Antibody Fv design against a plasmid maintenance toxin

This site asks a binder to cover greasy and charged groups in the same footprint. The target, a plasmid maintenance toxin/cell growth inhibitor from Glomeromycetes, offers proline, leucine and phenylalanine in its loops, close to lysines, arginines, a glutamate and exposed backbone. Burying the hydrophobic groups risks stranding the polar ones without partners. All structures and mutation effects here are computed predictions, not measurements.

Target sequence: MNKLSSRLKKGSWSLSKAPVLRSSILFPNGFPQKGEIYQINFSPSRGKEIKEIHPGLVVSNNIQNEYGHYVIVAPITSTLKRERLFELIISPSFKNGLEKRSKILLNQIRSIDKRRLAKYLGQVEPEVMFEVRKKIDLVLD

Starting Fv: VH: QVQLQESGPGLVAPSQSLSITCTVSGFSLTYYGVNWVRQPPGKGLEWLGMINPGGRTFYNSALKSRLSISKDNSKSQVFLKMNSLHTDDTARYYCARDSNSGMDYWGQGTTVTVSS VL: DIVLTQSPASLSASVGETVTITCRASGNAFGFVAWYQQKQGKSPQLLVYYADSLADGVPSRFSGSGSGTQYSLKINSLQPDDFGSYYCQHQTWLDTFGGGTKLEIK

Backbone model:
């Protein structure tokens, strides 16, 4: 349950217990969960260049995702050359919310402040997540 | 060619419910979501909610208790329902395609007047 | 919830002039700001997304910029067709619009 969907009726959303309420609003499942795809601002934290916003896949485990300030994400790009060893092609689906055939860049995983995650797009298919894990294991081997 | 078209009741009495249908063509509701936006006469735009390709719905928090959005992928239709209407709900109601870049295609809108 | 405050609320300008409309966010919007144009009696149209990316078919005399809490839409060399209302929007699944800026011919 959204914790006290309220401050509720102050005529604004600024509803109660700001961290919990804000988490429920920003993240459909309470916090960013492994396998979810969001639009993410990947720009450097110092903010000196224009924002690079594109989809990203949450690959960190749900303990980190729930209790940490950061999540680990893999960027997703629609700029397809060829699939390299540490990349994975993903096709758009109603479950994952991608609009174009894309690559998940598993050699470019990053720690990202949760505030940089905005629009929830969907979840990757379980078979894709299995292949993601295998490729991350290879990158870190 | 991408098109969206709203169809609504025109005139509705206070305390009743509003139902509007958005019929889309040129794209699949399994790949794109749809937003609902309204504009009271002479005023700005107010986002109401959206339904994503997977069927998950998101609502403006101030209106959530009165709103319901659903869709039928096979009919290429998205539905907005709003309960407990008040005269302040008089507005032009739009549906717009939800692209990951923004609301890139809009219907022409349908005017709903809430009056006794 | 991020509140967007547009300024000015209205603006008069002549064809050929350059204008700038601003949008201030109540907290860091992280570049998730779009701009829409609405001509009198018409539906809104997307101009700019993610602060500075031009939507398909939008003339290059339109440009967006900004970061953090401050965002702007600039229109170089105004054309007669540019008059109407402009709205900024915070691009999340809890979208909010600014109050609008009406651009009128002088």
């Amino acid at each position: 349950m959204n914790k006290l969907s309220s401050r509720l009726k102050k005529g604004s959303w600024s509803l109660s217990k700001a961290p919990v309420l804000r988490s429920s609003i920003l993240f459909p499942n309470g916090f960013p969960q492994k396998g979810e795809i969001y639009q993410i601002n990947f720009s450097p934290s110092r903010g000196k260049e224009i924002k690079e916003i594109h989809p990203g896949l949450v690959v960190s485990n749900n303990i980190q995702n729930e209790y940490g300030h950061y999540v680990i994400v893999a960027p997703i790009t629609s700029t397809l050359k060829r699939e390299r060893l540490f990349e994975l092609i993903i096709s758009p689906s109603f479950k994952n919310g991608l609009e174009k055939r894309s690559k998940i860049l598993l050699n470019q995983i990053r720690s990202i402040d949760k505030r940089r995650l905005a629009k929830y797009l969907g979840q990757v298919e379980p078979e894709v997540m299995f292949e993601v894990r295998k490729k991350i294991d290879l990158v870190l081997d | 060619q991408v098109q969206l078209q709203e169809s609504g009741p025109g005139l509705v009495a206070p305390s009743q419910s509003l139902s509007i249908t958005c019929t889309v063509s040129g794209f699949s509701l399994t790949y794109y979501g749809v937003n609902w936006v309204r504009q009271p006469p002479g005023k700005g735009l107010e986002w109401l909610g959206m339904i994503n390709p997977g069927g998950r719905t998101f609502y403006n928090s101030a209106l959530k208790s009165r709103l319901s959005i659903s869709k039928d992928n096979s009919k290429s239709q998205v539905f907005l329902k709003m309960n407990s209407l008040h005269t302040d709900d008089t507005a032009r109601y739009y549906c717009a395609r939800d692209s990951n870049s923004g609301m890139d295609y809009w219907g022409q809108g349908t005017t709903v007047t809430v009056s006794s | 919830d991020i509140v967007l405050t547009q300024s000015p609320a209205s603006l008069s300008a002549s064809v050929g002039e350059t204008v700038t409309i601003t949008c201030r966010a109540s907290g860091n919007a992280f570049g998730f700001v779009a701009w829409y144009q609405q001509k009198q009696g018409k539906s809104p149209q997307l101009l700019v997304y993610y602060a500075d990316s031009l939507a398909d078919g939008v003339p290059s005399r339109f440009s967006g910029s900004g970061s953090g809490t401050q965002y702007s839409l600039k229109i170089n060399s105004l054309q007669p067709d540019d008059f109407g209302s402009y709205y900024c929007q915070h691009q999340t699944w809890l979208d909010t619009f600014g109050g609008g800026t009406k651009l009128e011919i002088k």

Binder residues carry H: for the heavy chain or L: for the light chain, and unprefixed residues belong to the target. Numbering runs sequentially along each chain rather than by an antibody scheme.

In the starting design, which is the first lead, the heavy chain reaches Pro28, Asn29, the loop from Pro92 to Glu99, and Lys119, which forms a salt bridge with H:Asp98. The light chain covers Ile25 to Pro28, the strand residues Gln39 to Asn41 and Ile53, and the stretch around Arg115 and Ala118.

The first mutant, L:Phe30Thr/L:Leu94Ile, has predicted affinity about matching the current lead, which stays. In CDR-L1, threonine gives up the ring's packing against Arg115 and Arg116 but keeps the backbone hydrogen bond to Asn41. In CDR-L3, isoleucine loses leucine's contact with Ile25. Both side-chain contacts seem dispensable.

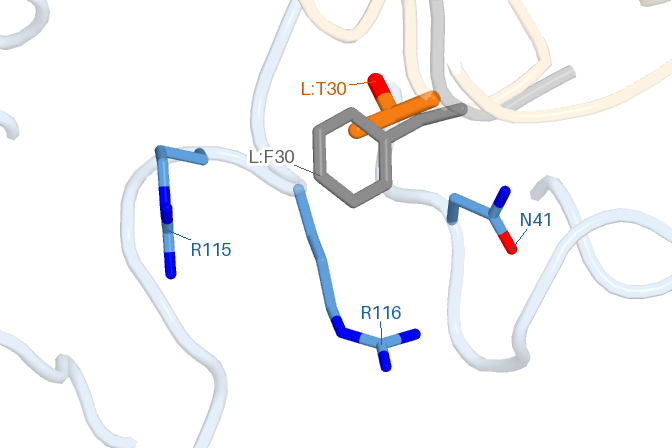
L:Phe30Thr beside Asn41, Arg115 and Arg116, with the old side chain gray, the new one orange and target residues blue, as in all close-ups. Here and below, any dashes link polar atoms that lie close in one sampled model; the description keeps to bonds found in a majority of the models.

With the current lead as baseline, H:Asn100Gly/L:Gly31Asn sharply lowers predicted affinity. H:Asn100 in CDR-H3 hydrogen bonds through its backbone to Gln39 and Glu99, bonds to the Gly97 backbone, and packs against Glu99 and Leu121. L:Gly31 only grazes Asn41, Lys51 and Ile53. The mutant has no reliable docked position. Removing a well-connected side chain is a plausible cause, though crowding at L:31 could contribute.

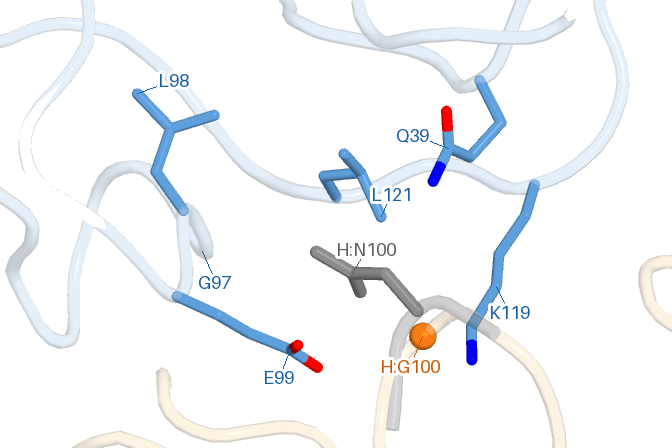
H:Asn100Gly laid onto the lead's pose, near Gln39, Gly97, Glu99 and Leu121.

Against the current lead, L:Gly31Ile/L:Tyr50Leu loses heavily on predicted affinity. Leucine in CDR-L2 still meets Ile53 but cannot make tyrosine's hydrogen bond to Gln39. The binder shifts, and both new residues engage Lys51, as do L:Asp52 and L:Ser53. H:Arg56 gains Tyr120, but the heavy chain loses packing on Pro92 and Glu99 and a hydrogen bond to Glu99. New contacts around Lys51 apparently do not repay those losses.

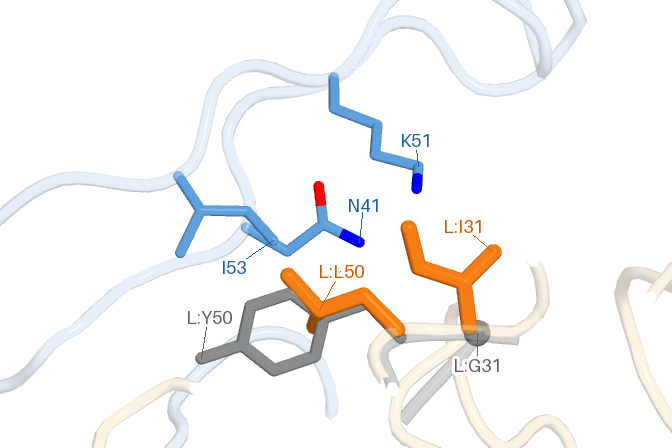
L:Tyr50Leu and L:Gly31Ile near Asn41, Lys51 and Ile53, with the old binder laid onto the new pose.

Given H:Asn52Pro/H:Asn100Ser, the mutant is expected to fall far short of the current lead in binding. No dependable pose emerges. Serine may be too short to replace asparagine against Glu99 and Leu121. H:Asn52 makes only glancing contact with Tyr120 and Leu121, but proline there could distort CDR-H2, so the cause is ambiguous.

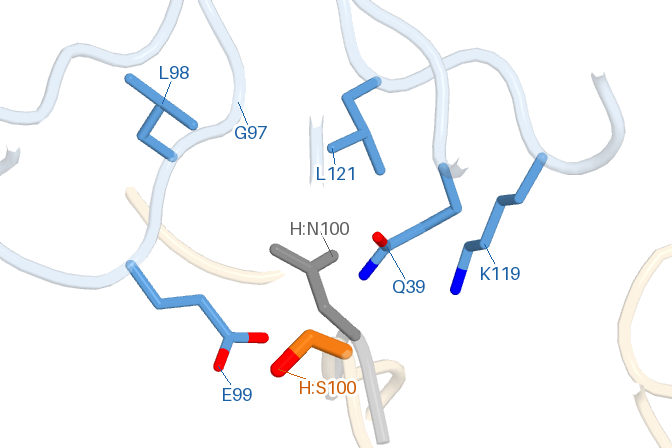
H:Asn100Ser laid onto the lead's pose, near Gln39, Gly97, Glu99 and Leu121.

In the H:Thr30Ala/H:Asn100Gln mutant, predicted recognition of the target is better, and it becomes the current lead. Glutamine keeps the backbone bond to Glu99 and the packing on Glu99 and Leu121, while the bonds to Gln39 and Gly97 go. Alanine in CDR-H1 loses a backbone hydrogen bond with Phe94. The contacts do not explain the gain, and neither mutation can claim it alone. Taken with the glycine and serine mutants, it suggests that H:100 needs enough side chain to pack.

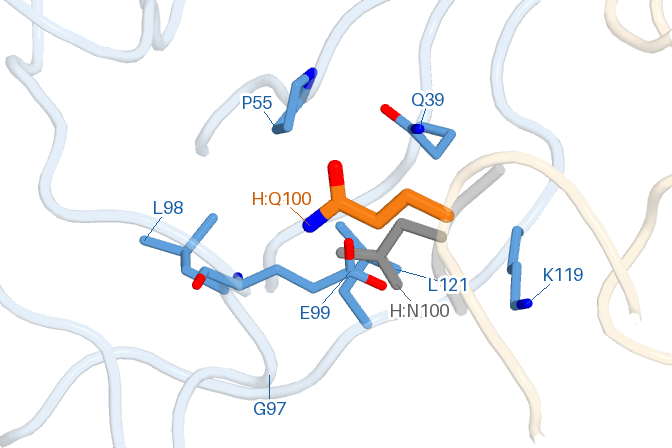
H:Asn100Gln among Gln39, Gly97, Glu99, Lys119 and Leu121.

H:Tyr31Asp/L:Tyr50Asp appears strongly detrimental to predicted binding, and the model no longer places the Fv with confidence. In the lead, H:Tyr31 lies against Pro92 and Ser93, while L:Tyr50 bonds to Gln39 and covers Ile53. Aspartate has little hydrophobic surface to offer either patch and is costly to strip of water.

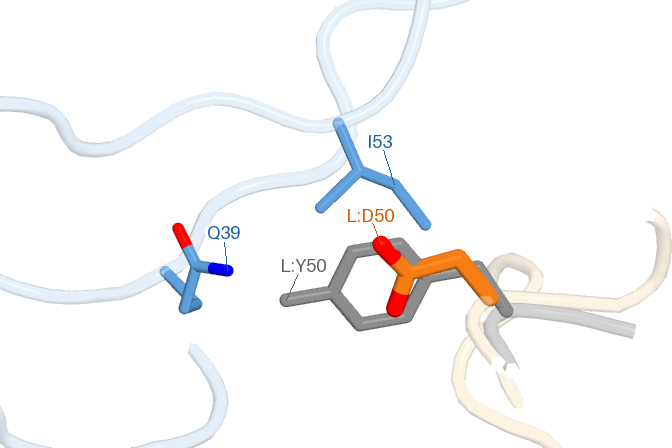
L:Tyr50Asp beside Gln39 and Ile53.

For the single mutant H:Gly54Gln, predicted affinity is decreased relative to the current lead. This CDR-H2 glycine makes a backbone-to-backbone hydrogen bond with Phe94. Glutamine instead bonds to the backbones of Phe94, Lys95 and Leu121 and packs on the first two. Although L:Thr92 gains Leu26, H:Pro53 comes off Phe94 and L:Phe32 off Gln39. The close approach that glycine allows seems worth more than the added bonds.

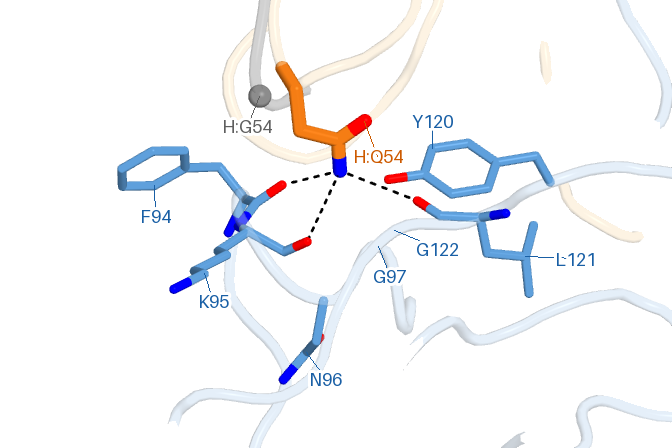
H:Gly54Gln beside Phe94, Lys95 and Leu121.

Measured against the current lead in the model, H:Tyr31Asp/H:Tyr32Asp greatly lowers predicted affinity and leaves no trustworthy pose. The two CDR-H1 rings cover Pro92, Ser93 and Glu99. Replacing them removes that packing and would put negative charge next to Glu99, where repulsion is likely.

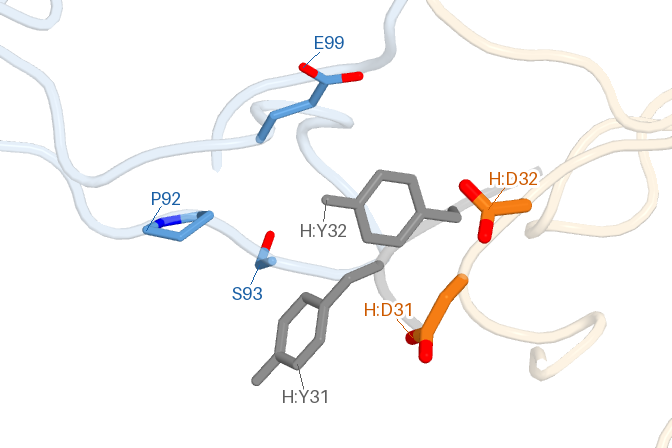
H:Tyr31Asp and H:Tyr32Asp beside Pro92, Ser93 and Glu99.

The H:Phe58Ser/L:Thr92Gly mutant loses to the current lead on predicted affinity. H:Phe58 in CDR-H2 rests against Pro28 and Tyr120, and serine holds neither. L:Thr92 has only faint contact with Ala118 and Lys119 to lose. H:Arg56 also drops its bond to Asn29, and L:Trp93 leaves Phe27 and Pro28, suggesting that the grip on this whole loop loosens.

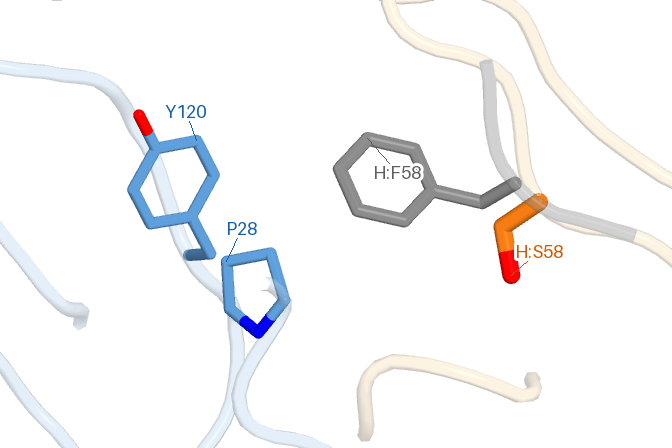
H:Phe58Ser beside Pro28 and Tyr120.

With L:Asp52Glu, the mutant is expected to bind less well than the current lead. This CDR-L2 aspartate just brushes Ile50, and glutamate makes no lasting contact. The charge is the same, and the contacts offer no clear reason for the decline.

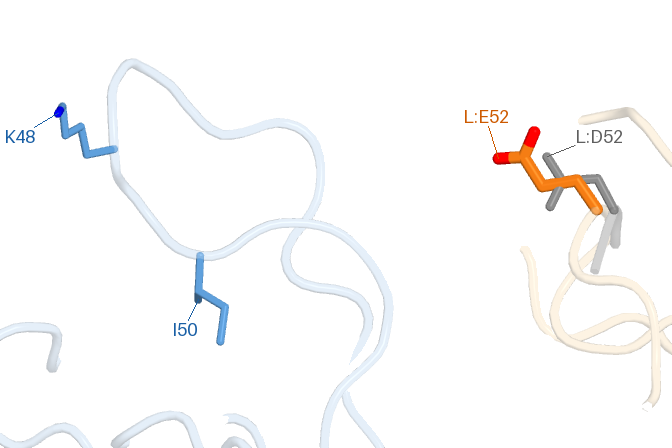
L:Asp52Glu near Lys48 and Ile50.

Predicted recognition is better in H:Ala30Leu/H:Tyr32Arg, which becomes the current lead. Arginine keeps tyrosine's packing against Glu99 and adds a salt bridge to it. Leucine, like alanine, only skims Ser93 and Phe94, and H:Tyr31 loses Ser93. The charge pair is the likelier source of the gain and fits the poor result with aspartate at H:32, although no mutant isolates it.

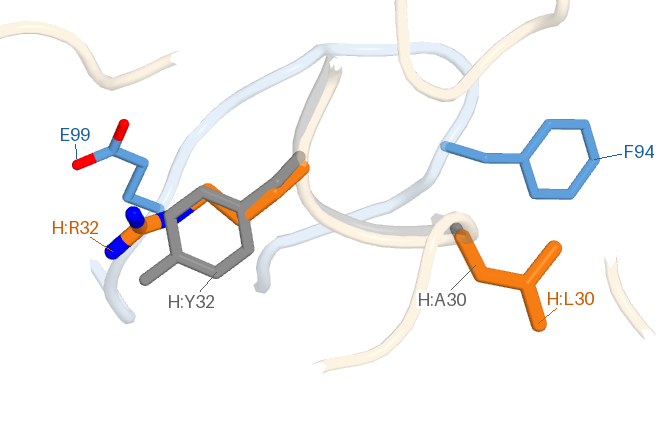
H:Tyr32Arg and H:Ala30Leu beside Glu99 and Phe94.

H:Tyr31Leu/L:Phe32Glu is predicted to be highly detrimental to binding. Leucine keeps Pro92 and picks up Ser93. L:Phe32 in CDR-L1, however, nestles among Gln39, Ile40, Asn41, Ile53 and Ala118, and glutamate hardly reaches this patch. H:Phe58 also loses Tyr120, and L:Phe30 loses Arg115. Exchanging a well-packed ring for a charge probably does most of the damage.

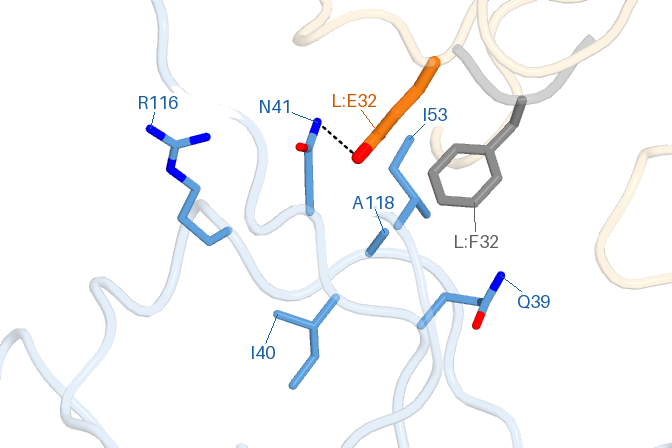
L:Phe32Glu among Gln39, Ile40, Asn41, Ile53 and Ala118.

The mutant H:Tyr31Gln/H:Ser99Leu has lower predicted affinity than the current lead. Glutamine lets go of Pro92. Leucine in CDR-H3 keeps the backbone bond to Lys119 and now presses on Glu99, while H:Leu30 gains Phe94. Salt bridges are lost between H:Arg32 and Glu99 and between L:Asp52 and Lys51. The bulkier H:99 side chain may be competing with the arginine for Glu99.

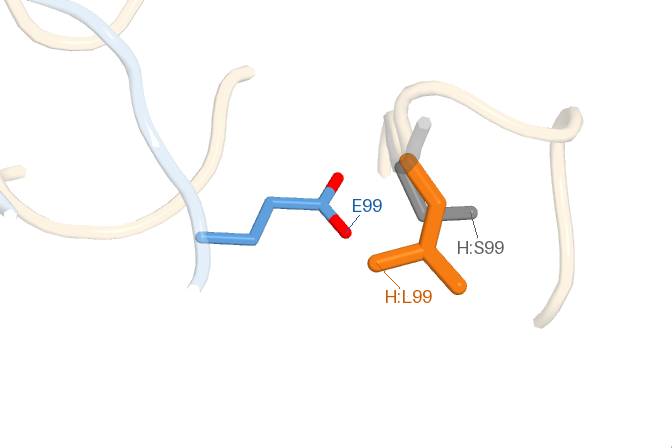
H:Ser99Leu beside Glu99, with the old binder laid onto the new pose.

Taking the current lead as baseline, H:Phe58Leu/L:Gln91Glu lowers predicted affinity by a wide margin. Leucine meets Ile25 instead of Pro28 and Tyr120. Glutamate in CDR-L3 loses glutamine's light touch on Ala118 and Lys119 and forms no salt bridge with the lysine. CDR-H2 suffers broadly, as H:Pro53 and H:Gly54 release Phe94 and H:Arg56 releases Asn29. Either the lost ring or the added charge could be responsible.

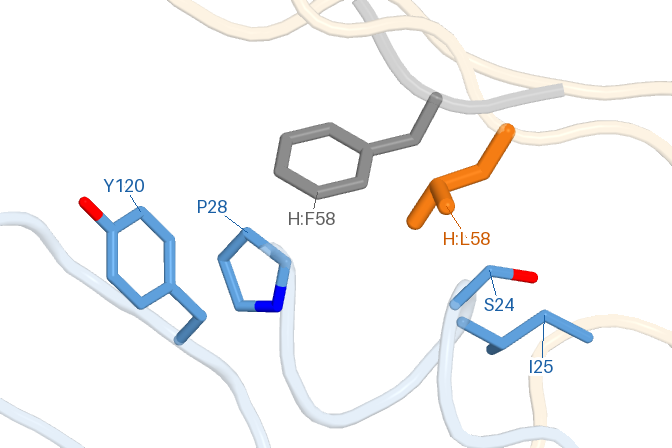
H:Phe58Leu near Ile25, Pro28 and Tyr120.

Against the current lead, L:Trp93Asn wins on predicted affinity and is carried forward. This CDR-L3 tryptophan has many contacts in the starting design, but in the lead it packs only on Leu26. Asparagine hydrogen bonds to the backbones of both Leu26 and Tyr120 and packs against Lys119 and Tyr120. H:Leu30 also settles onto Phe94. A small amide that bridges two stretches of backbone seems to suit this spot better than a large ring.

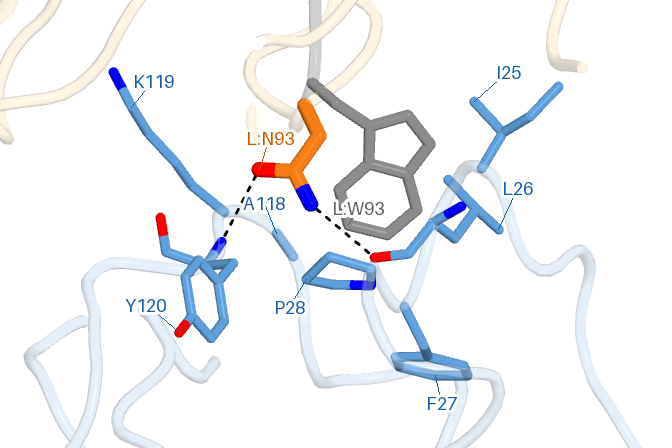
L:Trp93Asn among Leu26, Lys119 and Tyr120.

Given H:Tyr31Leu/L:Asp52Asn, the mutant is expected to roughly equal the current lead in binding, so the lead stays. Leucine preserves the packing on Pro92, asparagine gives up a marginal contact with Lys51, and H:Gln100 gains a backbone bond to Gln39. H:31 apparently needs hydrophobic surface rather than a ring, which also points to L:Phe32Glu as the main liability in the earlier pairing with H:Tyr31Leu.

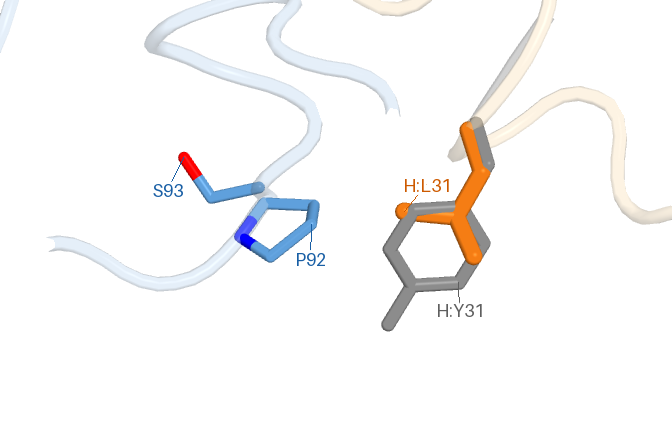
H:Tyr31Leu beside Pro92 and Ser93.

In the single mutant H:Phe58Ser, predicted recognition is poorer than in the current lead. Packing on Pro28 and Tyr120 disappears again, and H:Leu30 slips off Phe94 while H:Tyr31 gains Ser93. Losing this ring is therefore enough to hurt in the model, without any change at L:92.

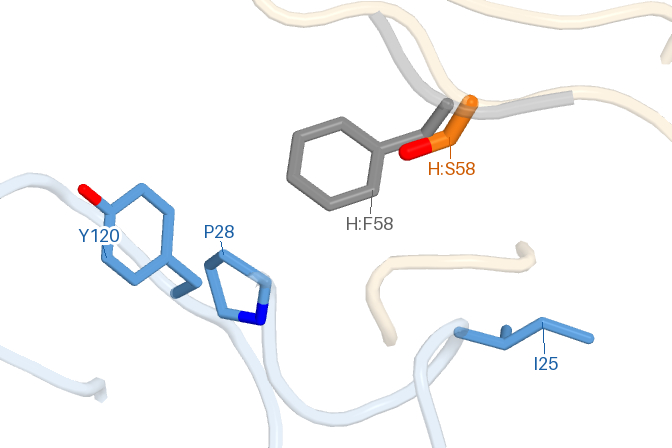
H:Phe58Ser near Ile25, Pro28 and Tyr120.

The best design overall is the lead established by L:Trp93Asn. It differs from the start by H:Thr30Leu/H:Tyr32Arg/H:Asn100Gln/L:Trp93Asn and is predicted to bind far better, with a confidently modelled interface.

Final Fv: VH: QVQLQESGPGLVAPSQSLSITCTVSGFSLLYRGVNWVRQPPGKGLEWLGMINPGGRTFYNSALKSRLSISKDNSKSQVFLKMNSLHTDDTARYYCARDSQSGMDYWGQGTTVTVSS VL: DIVLTQSPASLSASVGETVTITCRASGNAFGFVAWYQQKQGKSPQLLVYYADSLADGVPSRFSGSGSGTQYSLKINSLQPDDFGSYYCQHQTNLDTFGGGTKLEIK

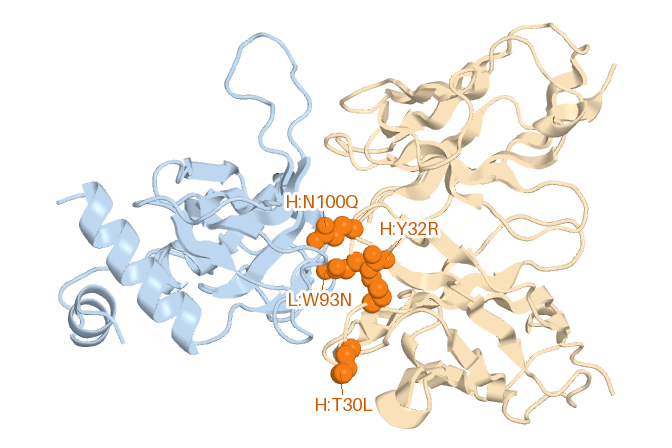
The final complex, with the target pale blue, the binder pale orange and side chains that differ from the start as orange spheres.

The predictions favor a binder that engages Glu99 from two loops, with a positive side chain at H:32 and a glutamine packing against Glu99 and Leu121 at H:100. They favor aromatic rings at H:58 on Pro28 and Tyr120, at L:32 against Ile40, Ile53 and Ala118, and at L:50, where tyrosine also bonds to Gln39. Target backbone is best met by small residues: glycine at H:54 for Phe94, and asparagine at L:93 for Leu26 and Tyr120. Tyrosine or leucine serves at H:31 over Pro92, and L:30 and L:94 look tolerant. The salt bridge from H:Asp98 to Lys119 remains in the final design but is untested.

The predictions disfavor acidic replacements for the interface rings, very short side chains at H:100, added bulk at H:54 or H:99, and glutamate at L:52. Much of this rests on paired mutations, so the firmest single-position preferences are glycine at H:54, phenylalanine at H:58, asparagine at L:93 and aspartate over glutamate at L:52.